Side-chain swaps in an antibody Fv against an Lrp family regulator

The target is a DNA-binding Lrp family transcriptional regulator, or possibly one domain of it: MKPIFVQLQCEPGKTYDVADAIYKTELVSELYSTSGEYDLLLKVYLPQEEDIGKFINQNIVNIPGIVRSLTTLTFTAF

The starting antibody Fv is: VH: QITLKESGPTLVKPTQTLTLTCTVSGFSLAVFNIHWIRQPPGKALEWLGVIELDDDKYYNAAFMSRLTITKDNSKNQVVLTMNNMDPVDTATYYCARERALFHPISYWGQGTLVTVSS VL: DIQMTQSPSSLSASVGDRVTITCKASQDISDKLAWYQQKPGKAPKLLIYDASTRYTGVPDRFSGSGYGTDFTFTISSLQPEDIATYFCQQYYSLPWTFGQGTKLEIK

Folding the sequences together gives this model.
């Protein structure tokens, strides 16, 4: 089972509120604060049948305080 | 509210097959892993196995020859089947959910005591 | 399989005391260690994961530390409601394995 990675840019002052909301979904395996253009990095495992875009929109991107997101798919684990 | 509940027989005779059903609520079996863990009276917890969100299964080698875990996502049920029961298999059996994928357990069923005796 | 050796097996302490329990893994498990509290007749409750992270709603008197093979669980000021058995668990690899437990009593 391979993960996907989601990076989130948050509204100023909202990063911890967004992180707390993500933590409470229990749908995200790992959650980090990051430097640079994005504020949070998420590691997510999805079932093979799941529509990734629908899942992210329904469970992650709908959280108040998110400005934009970037989803990175993975193909091969080394 | 997330809940898990074990159901099935509480008394089983030696050599018989145990079937336990875990009924879950408040989350989808399509996106979480479910573990079976048991605790013999007065002893440490023993991990039996896991059924993952994509139906992959992993069993403790000590039980693998007689253990089967299946699930039905539409019924919110996970089923443990353990063949050839012996008095040493007397334990409280729990189904349990990880906090998030590959985390330790944060949601336990209430447990069901299964006694194996003549 | 990774063996988890926990000590002491039992412990008696007074309200307000600092209590320390240790857990040793038979091989390197990084920080993949959890601590549970279990009261008689009840399922375990998760207290600490990733060696040192408190689970939601766990009082700050409970703490954990360690990395690799040697791990420590501490109750900084023992309360009457802390009477329970405490277990460590590794989740670095399958099969998951648990310590035998430390029974904590209050005198």
């Amino acid at each position: 089972m391979k993960p996907i990675f989601v990076q989130l840019q948050c509204e100023p002052g909202k990063t911890y509120d967004v992180a707390d909301a993500i933590y409470k979904t229990e749908l995200v395996s790992e959650l980090y604060s990051t430097s640079g253009e994005y504020d949070l990095l998420l590691k997510v495992y999805l079932p093979q049948e799941e529509d990734i875009g629908k899942f992210i929109n329904q469970n992650i991107v709908n959280i108040p305080g998110i400005v934009r997101s970037l989803t990175t798919l993975t193909f091969t684990a080394f | 509210q997330i809940t898990l509940k074990e159901s099935g027989p509480t008394l089983v005779k030696p050599t018989q097959t145990l079937t336990l059903t875990c009924t879950v609520s408040g989350f989808s079996l399509a996106v979480f892993n479910i573990h079976w863990i048991r605790q013999p009276p007065g002893k440490a917890l023993e991990w039996l196995g896991v059924i993952e969100l994509d139906d992959d299964k992993y069993y403790n080698a000590a039980f693998m020859s007689r253990l089967t875990i299946t699930k039905d996502n539409s019924k919110n049920q996970v089923v443990l089947t353990m063949n050839n029961m012996d008095p040493v298999d007397t334990a409280t059996y729990y189904c349990a959910r990880e906090r998030a994928l590959f985390h330790p357990i944060s949601y336990w069923g209430q447990g069901t005591l299964v006694t194996v005796s003549s | 399989d990774i063996q988890m050796t926990q000590s002491p097996s039992s412990l008696s302490a007074s309200v307000g005391d600092r209590v320390t329990i240790t857990c040793k893994a038979s091989q390197d498990i990084s920080d993949k260690l959890a601590w549970y509290q279990q009261k008689p007749g009840k399922a375990p409750k998760l207290l600490i994961y990733d060696a040192s992270t408190r689970y939601t709603g766990v009082p700050d008197r409970f703490s954990g530390s360690g990395y690799g093979t040697d791990f420590t669980f501490t109750i900084s000021s023992l309360q009457p409601e802390d009477i329970a058995t405490y277990f460590c668990q590794q989740y670095y690899s399958l099969p998951w394995t648990f310590g035998q437990g430390t029974k904590l009593e209050i005198k």

The site is built mostly from target loops. On one side, target Glu26 forms a salt bridge with VH Arg97 and a hydrogen bond with VH Tyr107, while target Tyr23 and Ser29 accept or donate further hydrogen bonds. On the other, target Met1, Tyr45, Leu46 and Pro47 offer a largely nonpolar surface to the VH loops.

All structures and outcomes here are computed predictions, judged at the binding interface, and none is measured. Residues are numbered sequentially along each chain. Each trial makes a swap in the incumbent, the best design so far, and is compared with it.

What does VH L53F do in CDR-H2? It is predicted to impair binding, so the starting design stays. VH Leu53 rests against target Met1, Leu46 and Pro47, whereas the phenylalanine variant cannot be placed reliably on the target. A rigid ring may fit this surface less well than leucine does.

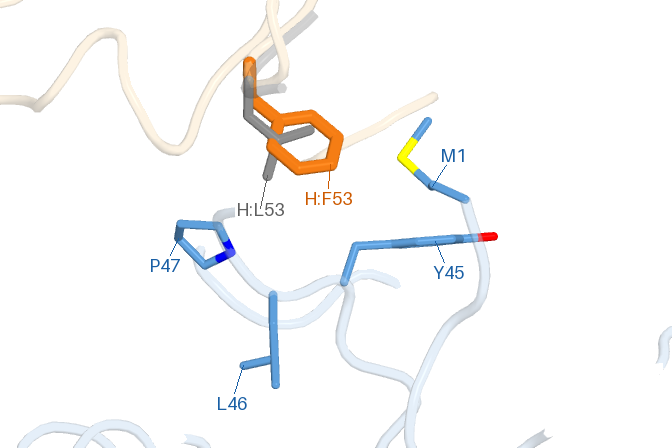
VH L53F is shown near target Met1, Tyr45, Leu46 and Pro47, with the old side chain gray, the new one orange and target residues blue. Each close-up shows one of several predicted models, with close polar atoms joined by dashes; only those that persist from model to model count as bonds in the text.

How does the neighboring swap VH D54F fare? Predicted binding is far weaker, and aspartate stays. VH Asp54 only grazes target Met1, and the variant has no trustworthy pose, so the contacts do not explain so large a loss. A bulky nonpolar group may simply suit this part of the loop poorly.

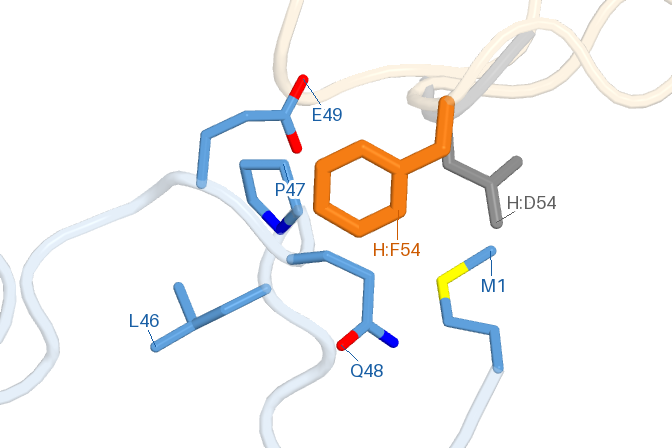
VH D54F is overlaid on the earlier design's pose, beside target Met1, Leu46, Pro47, Gln48 and Glu49.

What follows from VL T56I in CDR-L2? Predicted affinity decreases sharply, and the swap is dropped. VL Thr56 hydrogen-bonds to Tyr23 on a target helix, and isoleucine has no hydroxyl to offer. That loss of polarity is a plausible cause, though the variant's placement is too uncertain to confirm it.

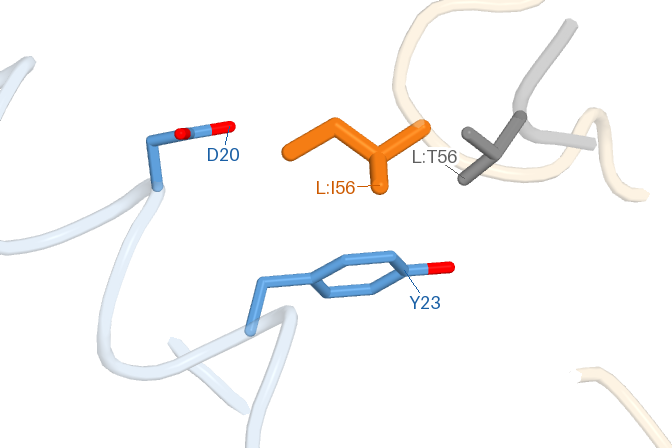
VL T56I is shown with target Asp20 and Tyr23.

What is the effect of VH F102I in CDR-H3? The variant is predicted to bind far worse, leaving the incumbent unchanged. VH Phe102 lies against target Tyr45, and no dependable pose emerges with isoleucine. Both side chains are hydrophobic, which suggests that the flat aromatic shape matters here.

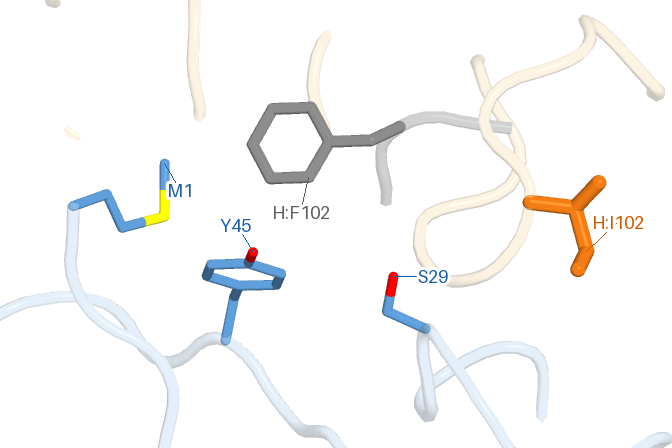
VH F102I is overlaid on the earlier design's pose, beside target Met1, Ser29 and Tyr45.

One position earlier, what does VH L101P do? Predicted binding is stronger, and this variant becomes the incumbent. Like leucine, proline makes a backbone hydrogen bond to target Ser29 and sits against target Tyr45. The new contacts arise nearby: VH Asp54 and Phe102 settle against target Met1, and VH His103 against target Ser29. Proline restricts the backbone, so it may hold CDR-H3 in a shape that seats the surrounding residues more closely.

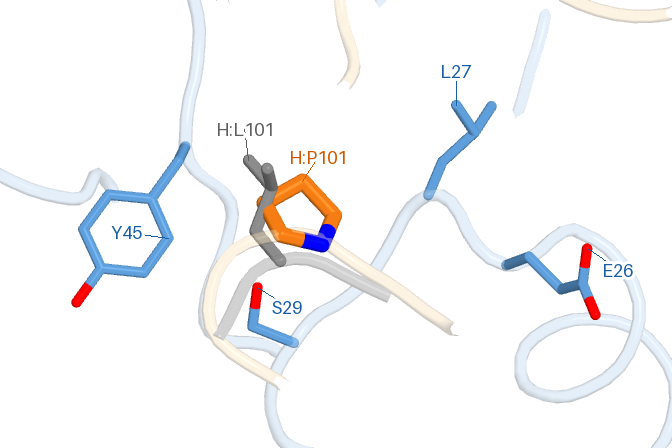
VH L101P is shown with target Glu26, Leu27, Ser29 and Tyr45.

How does the design respond to VH Y107N, at the end of CDR-H3? Predicted affinity decreases, so tyrosine is kept. VH Tyr107 both hydrogen-bonds to target Glu26 and presses against it, while the shorter asparagine makes no lasting target contact.

The interface also shifts. VH Glu52 gains contact with target Met1, and VH Arg99 with target Glu26 and the Tyr23 backbone. Meanwhile VH Asp54, VH Ala100 and VL Thr56 lose their contacts with target Met1, Glu26 and Tyr23, respectively. The gains apparently do not cover the losses.

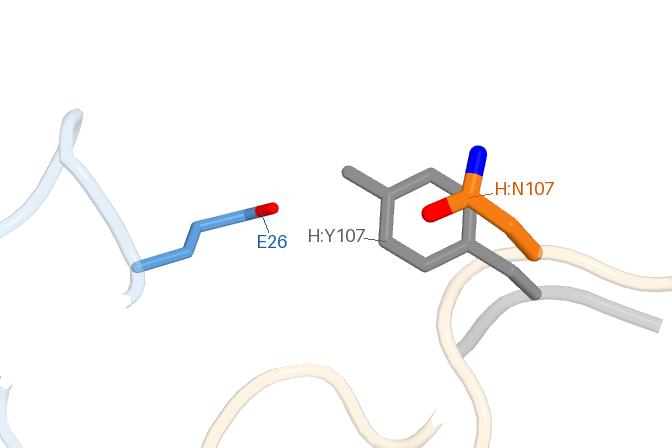
VH Y107N is shown with target Glu26.

What happens with VH V31Y in CDR-H1? It is predicted to improve binding greatly and joins VH L101P in the incumbent. Just before the swap, valine only brushes target Leu27, Pro47 and Phe55. Tyrosine packs against these as well as target Leu46 and Glu50, and it hydrogen-bonds to Glu50. Its ring probably fills a nonpolar space that valine leaves open, while its hydroxyl suits the carboxylate at the edge.

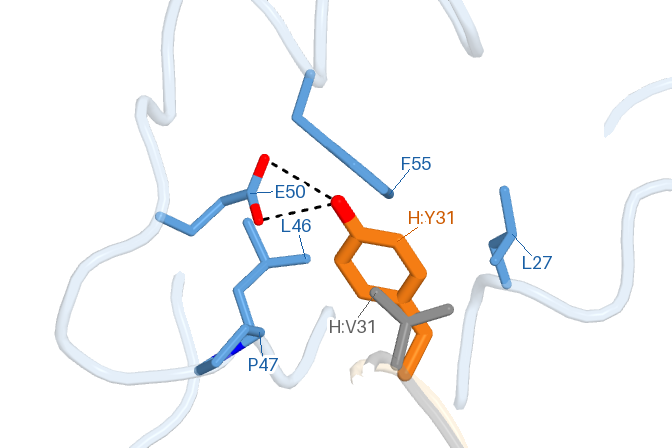
VH V31Y is shown with target Leu27, Leu46, Pro47, Glu50 and Phe55.

What about VH F32Y, next door? Predicted binding is about the same, and the incumbent keeps phenylalanine. Either ring lies against target Glu26 and Leu27, and tyrosine adds a hydrogen bond to the Glu26 backbone. That bond may do little more than repay the cost of taking the hydroxyl out of water.

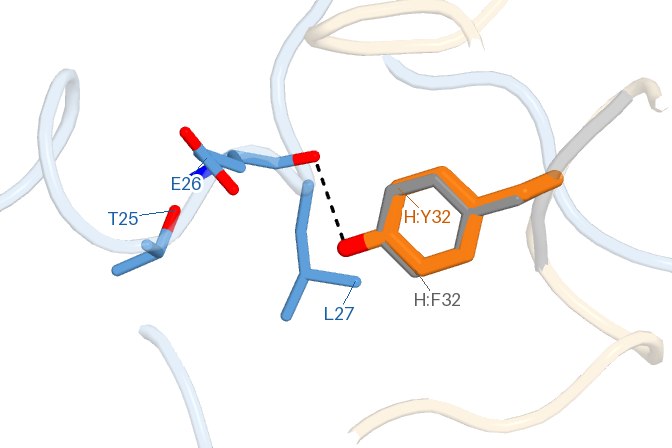
VH F32Y is shown with target Thr25, Glu26 and Leu27.

Back in CDR-H3, what does VH P101G bring? This variant is predicted to bind worse, so proline remains. Glycine loses the hydrogen bond to target Ser29 and only skims target Met1, Ser29 and Tyr45. Packing also lapses between VH Phe102 and target Tyr45, VH Tyr107 and target Glu26, and VH Arg99 and target Tyr23.

VH Arg99 does gain hydrogen bonds to the backbone of target Val28 and Ser29, and VH Asn33 meets target Met1. Still, proline outranks both leucine and glycine in its two comparisons, which fits the idea that this loop benefits from being stiff.

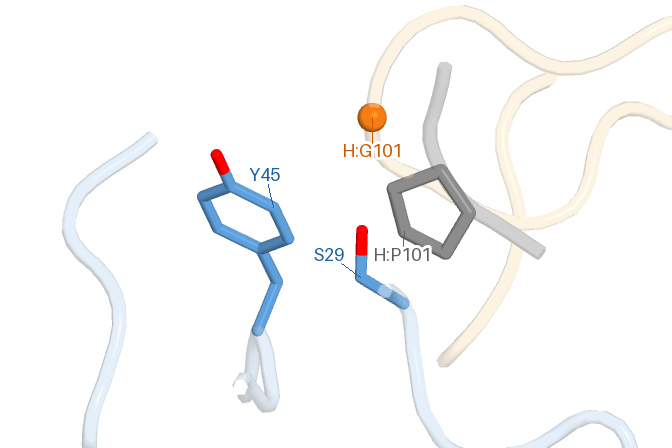
VH P101G is shown with target Ser29 and Tyr45.

How does VH D55G in CDR-H2 compare? Predicted affinity is essentially unchanged, and the swap is not carried forward. Neither aspartate nor glycine keeps up any contact with the target, which is probably why removing the side chain and its charge matters so little.

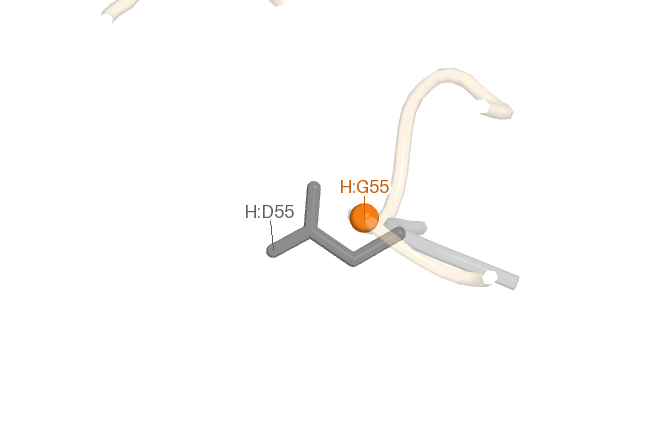
VH D55G is shown with no target residue close enough to be drawn.

What comes of VH L53V? Predicted binding is much weaker, and leucine stays. Valine still touches target Met1 and Pro47 but no longer reaches Leu46, and VH Asp54 loses its contact with target Met1. Since the larger phenylalanine also ranks lower, this position seems to need leucine's particular length and shape.

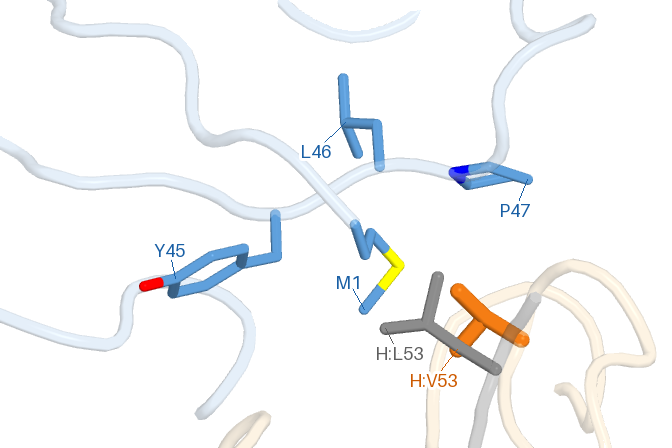
VH L53V is shown with target Met1, Tyr45, Leu46 and Pro47.

What does VH D54E change? It is predicted to impair binding, so the incumbent stands. Aspartate now packs against target Met1. Glutamate keeps that contact, reaches target Pro47 and Gln48, and hydrogen-bonds to the Gln48 backbone, but it also brings its negative charge close to target Glu49. Repulsion may outweigh the added contacts. Taken with the phenylalanine trial, this suggests that larger side chains are unwelcome here.

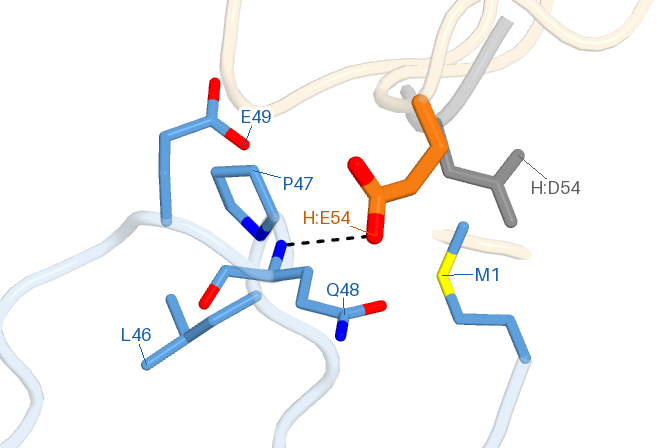
VH D54E is shown with target Met1, Leu46, Pro47, Gln48 and Glu49.

How does VL Y55H in CDR-L2 turn out? The variant is predicted to bind about as well as the incumbent, which is retained. Tyrosine makes only glancing contact with target Tyr23 and Glu26, and histidine with Tyr23 alone. Neither ring appears to contribute much from this spot on the rim.

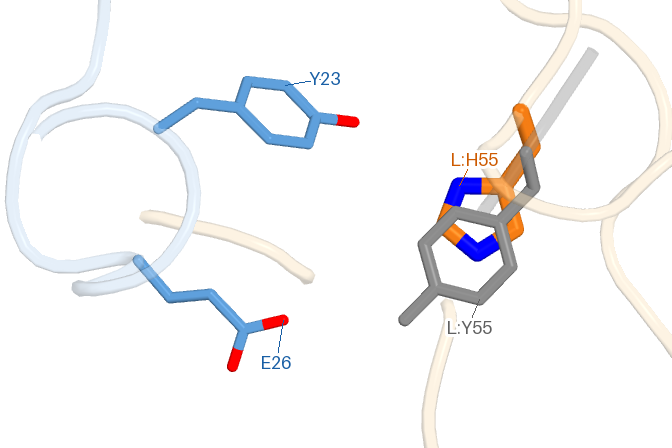
VL Y55H is shown with target Tyr23 and Glu26.

What is the result of VH R99N in CDR-H3? Predicted affinity decreases, and arginine is kept. VH Arg99 stretches along target Tyr23 and Glu26, whereas asparagine hardly reaches Glu26. The lost length probably matters, and the lost positive charge near an acidic residue may add to it.

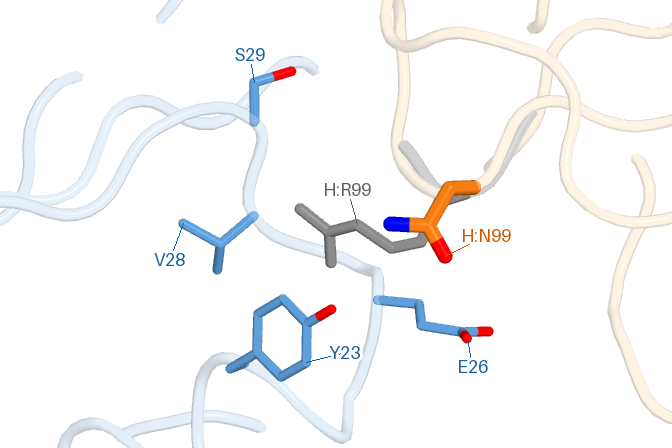
VH R99N is shown with target Tyr23, Glu26, Val28 and Ser29.

What does VH E52Y do in CDR-H2? Predicted binding is stronger, and the variant becomes the incumbent. Glutamate and tyrosine both lie against target Met1, so the contacts alone do not explain the gain. An uncharged aromatic ring may be a better partner for methionine's nonpolar side chain than a carboxylate is.

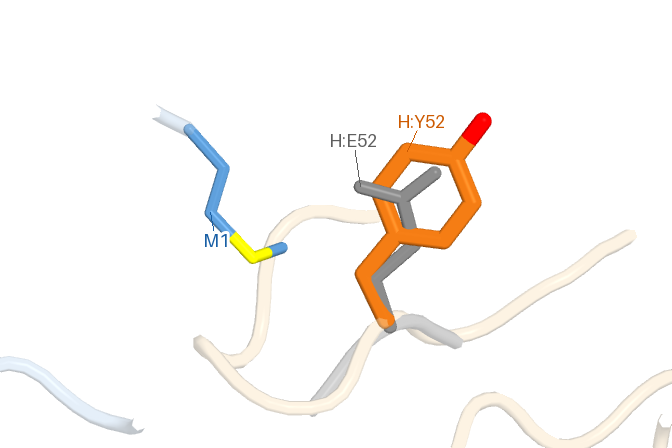
VH E52Y is shown with target Met1.

The best design overall carries VH V31Y + E52Y + L101P and is predicted to bind far better than the start: VH: QITLKESGPTLVKPTQTLTLTCTVSGFSLAYFNIHWIRQPPGKALEWLGVIYLDDDKYYNAAFMSRLTITKDNSKNQVVLTMNNMDPVDTATYYCARERAPFHPISYWGQGTLVTVSS VL: DIQMTQSPSSLSASVGDRVTITCKASQDISDKLAWYQQKPGKAPKLLIYDASTRYTGVPDRFSGSGYGTDFTFTISSLQPEDIATYFCQQYYSLPWTFGQGTKLEIK

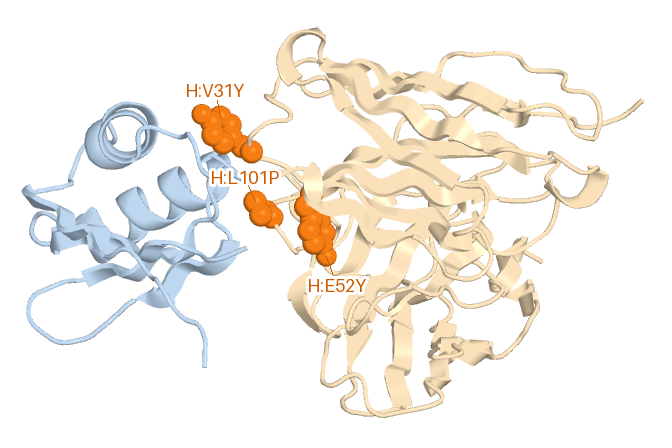
The whole final complex is shown with the target pale blue, the binder pale orange and the side chains of VH V31Y + E52Y + L101P as orange spheres.

Against this target, the predictions favor an interface carried by VH. For the nonpolar surface, they favor a tyrosine at VH 31 that reaches target Leu27, Leu46, Pro47 and Phe55 and hydrogen-bonds to Glu50. Beside it, they favor VH Tyr52, Leu53 and the short Asp54 around target Met1, along with a rigid VH Pro101 and an aromatic VH Phe102 on target Tyr45. VH Pro101 and His103 also supply hydrogen bonds to target Ser29.

Around target Glu26, the favored design keeps the salt bridge from VH Arg97, the long VH Arg99, the hydrogen-bonding VH Tyr107 and a ring at VH 32, where phenylalanine and tyrosine do about equally well. Threonine is preferred to isoleucine at VL 56, although its hydrogen bond is not among the final design's contacts. VH 55 and VL 55 tolerate the swaps tried.

The predictions disfavor loosening CDR-H3 with glycine at VH 101, shortening the side chains that reach target Glu26, removing the ring at VH 102, resizing VH 53, and enlarging VH 54, whether with a ring or with a longer acid that approaches target Glu49.